The binder covered a surface of β-strands and adjoining loops on an NGF domain-containing protein from Panagrolaimidae, where aromatic and aliphatic side chains lay among polar groups and exposed backbone.

Target sequence: MTSTQCAIVVLSFALAGFGFPSADYRSFGQQSKEKVDACDQVAAWEEVTEARNVNGDIVRVAQNQESGPQIFYTVRCNSVGEMPCRGIQASISSRCETRLNAMAAIVEDETRSNGLRWDMIMVPGQCVCAEFLNNTLSIS

The starting design, an 89-residue minibinder, met this surface with its first and fourth helices.

Starting sequence: MSEEQIAQEVASMLYNMDKYIEGLKDDEISEENKKTFKKLKRKILKNINDPEKLKEELKKLKEFLKKIANSEEMKEMVEMVEKVLEYFN

All structures, and the effects of every change, were inferred by computation rather than measured. Each candidate was made by changing the best binder so far, called the parent sequence.

The first candidate carried M80->R, replacing a helix 4 methionine that rested against target A104, W118 and M120. Once arginine was introduced, the predicted interaction weakened greatly, and no reliable binding arrangement emerged. A charge was probably ill suited to this nonpolar patch.

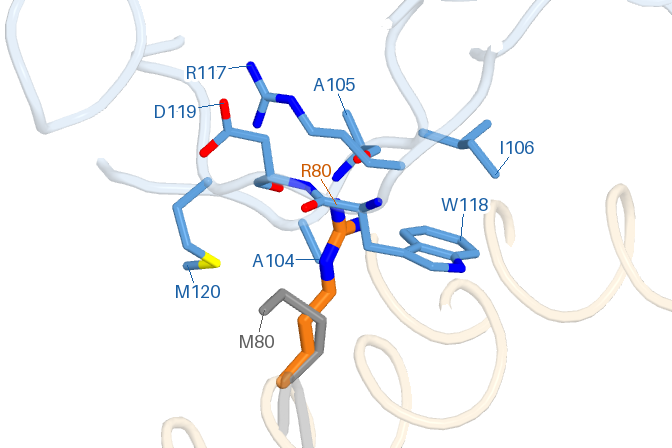
M80->R is shown with the old side chain gray, the new one orange and target residues, including A104, W118 and M120, blue. Each close-up shows one of several predicted models, with close polar atoms joined by dashes; a bond that most other predictions lack is treated as absent in the text.

A7->V, L45->N and I48->L altered residues with no steady target contact. Introduced together, they left predicted affinity about the same and were not kept. The binder shifted, and its N45 grazed target G17 and F18, apparently to little effect.

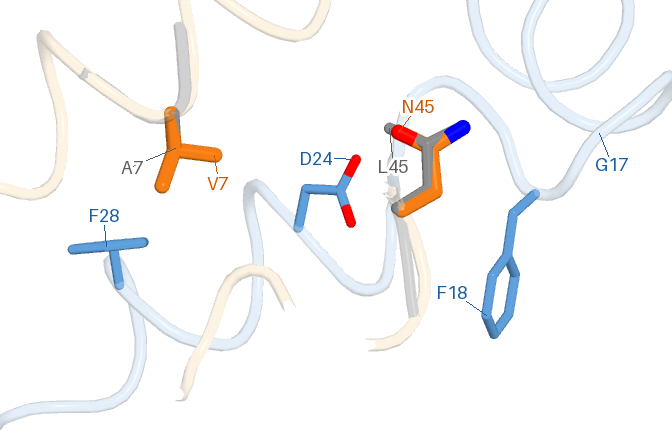
A7->V and L45->N appear with target G17, F18, D24 and F28.

The next candidate combined E4->I, E72->M and K83->R. Binder E4 had no stable partner, E72 brushed target R112, and K83 lay against target M120. Its affinity was estimated to be lower than the parent's. Binder M72 and R83 leaned on those same partners, but M80 lost contact with target W118, a possible cause of the decline.

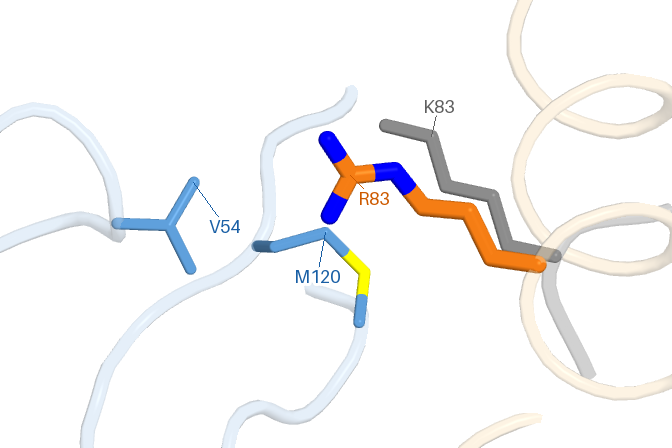
K83->R is drawn with target V54 and M120.

Q5->H, K19->L and M77->V replaced a glutamine hydrogen-bonded to target Q126, a lysine engaging target S67 and G68, and a methionine against target W118. With these changes, the modelled interaction weakened sharply. No dependable complex was obtained, so their separate effects remained unclear.

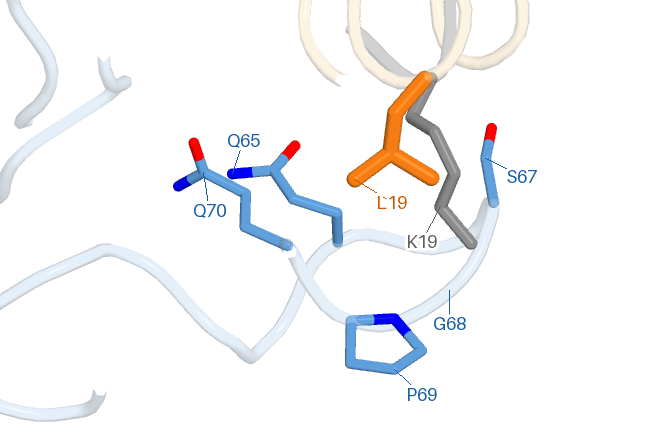
K19->L appears beside target S67, G68 and P69.

E72->N and M77->R changed the glutamate grazing target R112 and the methionine on target W118. In the binder, the pair severely compromised predicted affinity, leaving its placement uncertain. Losing methionine's fit against the indole ring was a plausible cause, though not an isolated one.

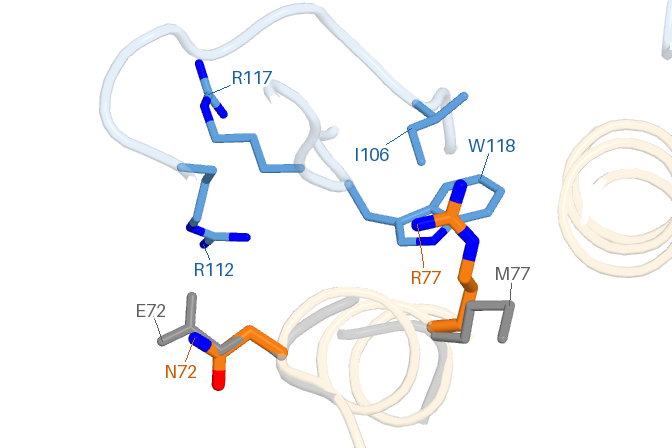
M77->R and E72->N are shown with target I106, R112, R117 and W118.

E76->S shortened a glutamate that formed a salt bridge with target R112, lay along target R117 and W118, and hydrogen-bonded to the latter's backbone. This variant's affinity was estimated to be far below the parent's, with no credible bound arrangement. Serine presumably lacked both the reach and the charge for these tasks.

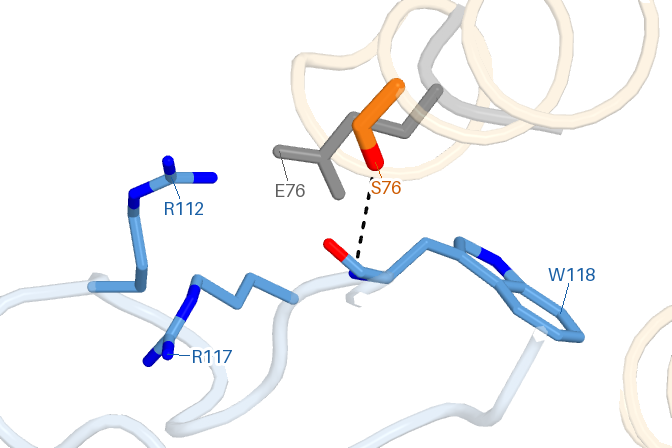
E76->S is drawn with target R112, R117 and W118.

In helix 1, E9->Q and Y15->H replaced a glutamate skimming target A102, M103 and M120 and a tyrosine against target I71. Once both were introduced, the predicted interaction strengthened, and this candidate became the parent sequence. Binder Q9 settled against target A102 and hydrogen-bonded to its backbone, while H15 touched target W45 as well as I71. A neutral amide may have suited its nonpolar neighbours better than a carboxylate, although neither change was tested alone.

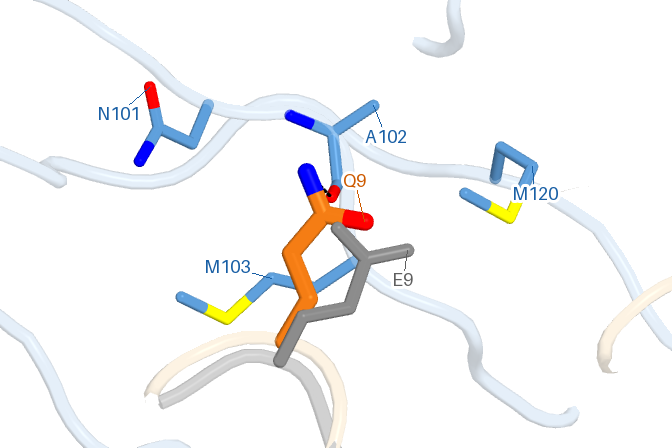
E9->Q appears with target N101, A102, M103 and M120.

S12->N enlarged a serine that sat against target F72 and hydrogen-bonded to the backbone of target Y73. The change compromised predicted affinity. Binder N12 met target M103, and the binder shifted: its N16 traded a bond to the backbone of target I71 for one to A104, its Q8 lost a bond to target G125, and its A11 left target W45. The amide probably fitted this site poorly.

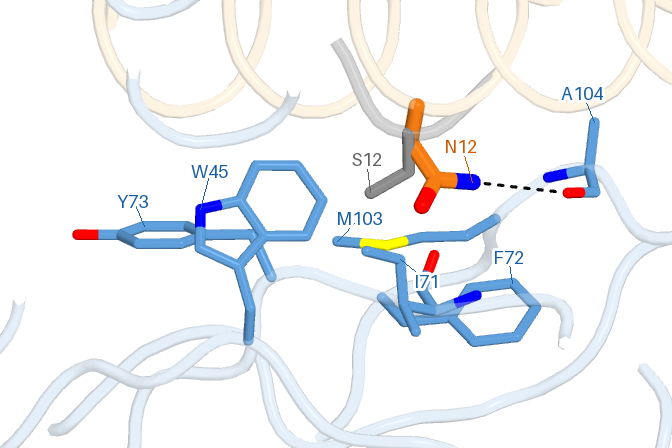
S12->N is shown among target F72, Y73 and M103.

H15->W, I48->V and M77->Y altered the histidine on target W45 and I71, an unengaged loop residue, and the methionine on target W118. Affinity was estimated to be far lower than the parent's, and the binder could not be placed reliably. Either larger ring might have crowded the interface.

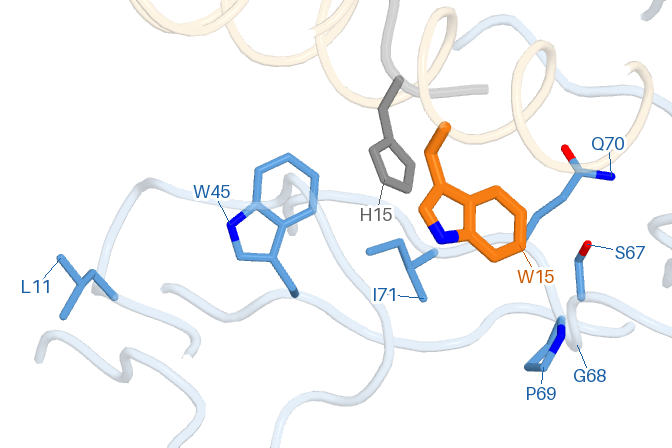
H15->W is drawn with target W45, P69 and I71.

Another candidate joined Q8->F, A11->F and Y87->M. Binder Q8 touched target Y73 and M103 and bonded to the G125 backbone; binder A11 met target W45, and Y87 grazed target A102. With these changes, the predicted interaction weakened. The new rings reached target F20 and A14, but the binder moved, and its S12 lost target F72 and Y73, bonding to I71 instead. Added bulk seemed to have displaced helix 1.

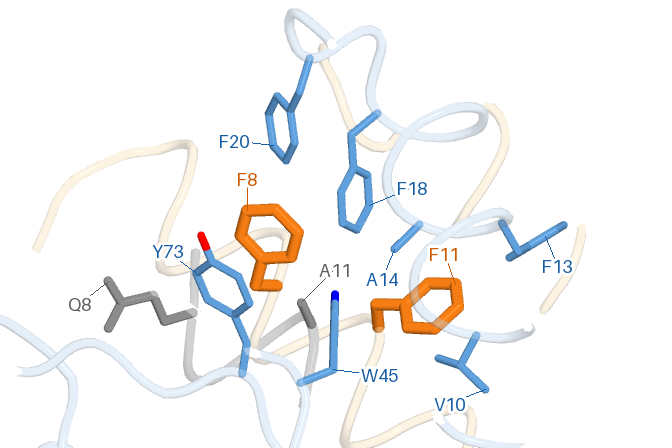
Q8->F and A11->F appear with target A14, F20, W45 and Y73.

K19->V removed a lysine that lay against target S67 and hydrogen-bonded to the target backbone at S67 and P69. Introduced alone, it greatly improved predicted affinity and was carried forward. V19 bonded to target S67 through its own backbone. Binder H15 gained a bond to the backbone of target P69, and binder N16 gained one to target A104 along with packing against F72, although binder Q8 lost its bond to target G125. Compact valine may have let the helix seat better; the earlier leucine, larger and accompanied by other changes, offered no clean comparison.

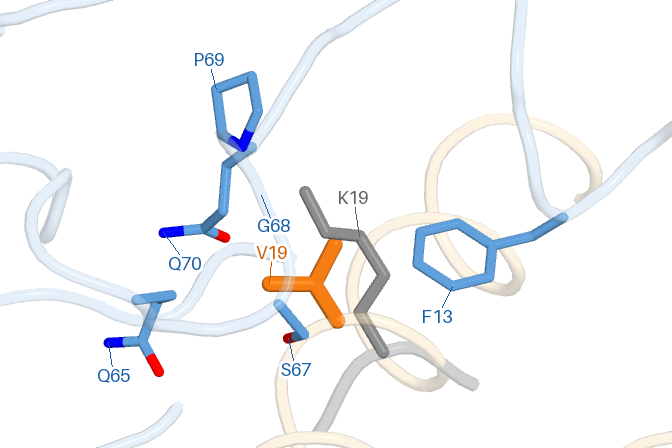
K19->V is shown beside target S67, G68 and P69.

Q5->S, Q8->A and S12->E replaced residues that, respectively, bonded to target N101 and Q126, touched target Y73, and engaged target F72 and Y73. The candidate's estimated affinity fell far below the parent's. Binder E12 kept the backbone bond and packed more widely, but S5 only brushed target N101, and A8 had no steady partner. Lost glutamine contacts or a partly buried charge could have been responsible.

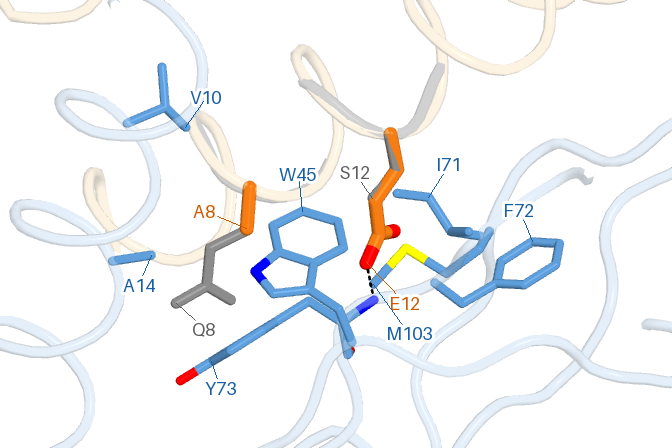
S12->E and Q8->A are drawn with target W45, F72, Y73 and M103.

L45->V and I48->E changed residues lacking lasting target contacts. Once they were introduced, the modelled interaction persisted essentially unaltered, and the parent sequence stayed. The new side chains only skimmed target G17 and G19, suggesting peripheral positions.

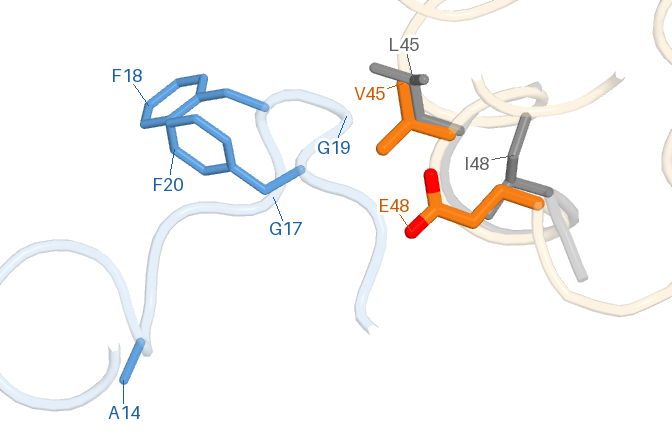
L45->V and I48->E appear with target G17, F18 and G19.

I48->P, E76->M and K83->R altered the same loop position, the glutamate paired with target R112, and the lysine on target M120. Together they severely compromised predicted affinity, and no trustworthy complex emerged. As with serine at binder position 76, loss of the carboxylate was a likely cause, though the other changes may have contributed.

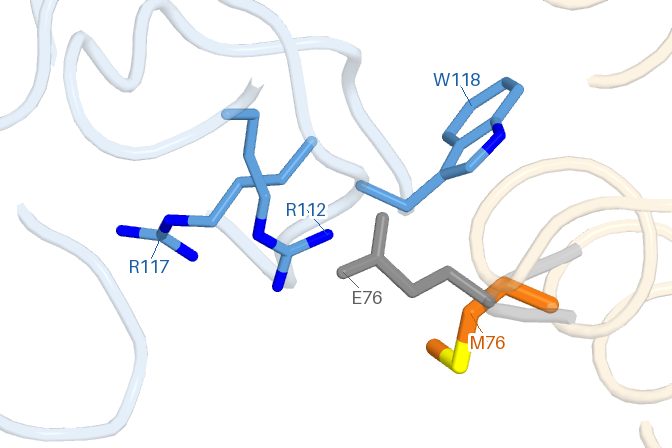
E76->M is shown with target R112, R117 and W118.

Q5->Y, Q8->I and K83->Y replaced the glutamine bonded to target N101 and Q126 and the residues against target Y73 and M120. Affinity was estimated to be lower than the parent's. Binder Y5 touched target N101 and bonded to the A102 backbone, I8 stayed on target Y73, and Y83 added target A102. This packing perhaps failed to repay the loss of binder Q5's hydrogen bonds.

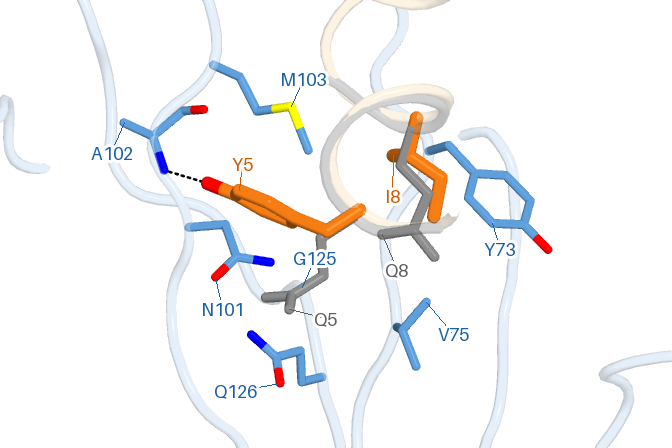
Q8->I and Q5->Y are drawn with target Y73, N101, A102 and Q126.

Q8->N, S12->T and Y20->F altered the glutamine on target Y73, the serine engaging target F72 and Y73, and a tyrosine against target I106 and W118. With these changes, the predicted interaction strengthened, and all were kept. Binder N8 and F20 retained their partners, while T12 preserved serine's contacts and added target M103. Binder Q9 lost its bond to target A102, and N16 its contact with target F72. Threonine may have helped by adding a methyl group while keeping the hydroxyl, but its share was not isolated.

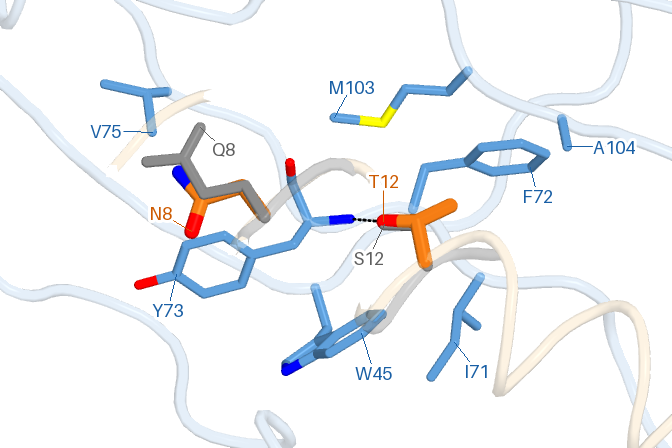
S12->T and Q8->N appear with target F72, Y73 and M103.

This candidate was the best overall, predicted to bind far better than the start, and carried Q8->N, E9->Q, S12->T, Y15->H, K19->V and Y20->F.

Final sequence: MSEEQIANQVATMLHNMDVFIEGLKDDEISEENKKTFKKLKRKILKNINDPEKLKEELKKLKEFLKKIANSEEMKEMVEMVEKVLEYFN

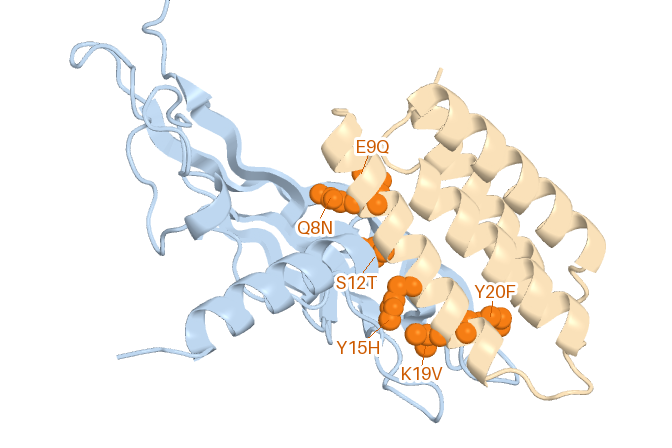
The whole final complex shows the target pale blue, the binder pale orange and the changed side chains as orange spheres.

The predictions favored a binder that covered target W118 and its nonpolar neighbours with methionines at 13, 17, 77 and 80 and an aromatic ring at 20. Beside this patch, binder E72, E73 and E76 paired with target R112, and both candidates lacking E76 fared far worse. Along helix 1, the preferred residues were neutral and often hydrogen-bonded to the target: glutamine at 5, amides at 8, 9 and 16, a small hydroxyl-bearing side chain at 12, and histidine at 15. Valine at 19 gave the only gain traceable to a single change.

The predictions argued against arginine at binder position 80 and asparagine at 12. Less certainly, because the changes came in groups, they also disfavored replacing binder Q5 or M77, placing glutamate at 12, and adding bulky rings at 8, 11 or 15.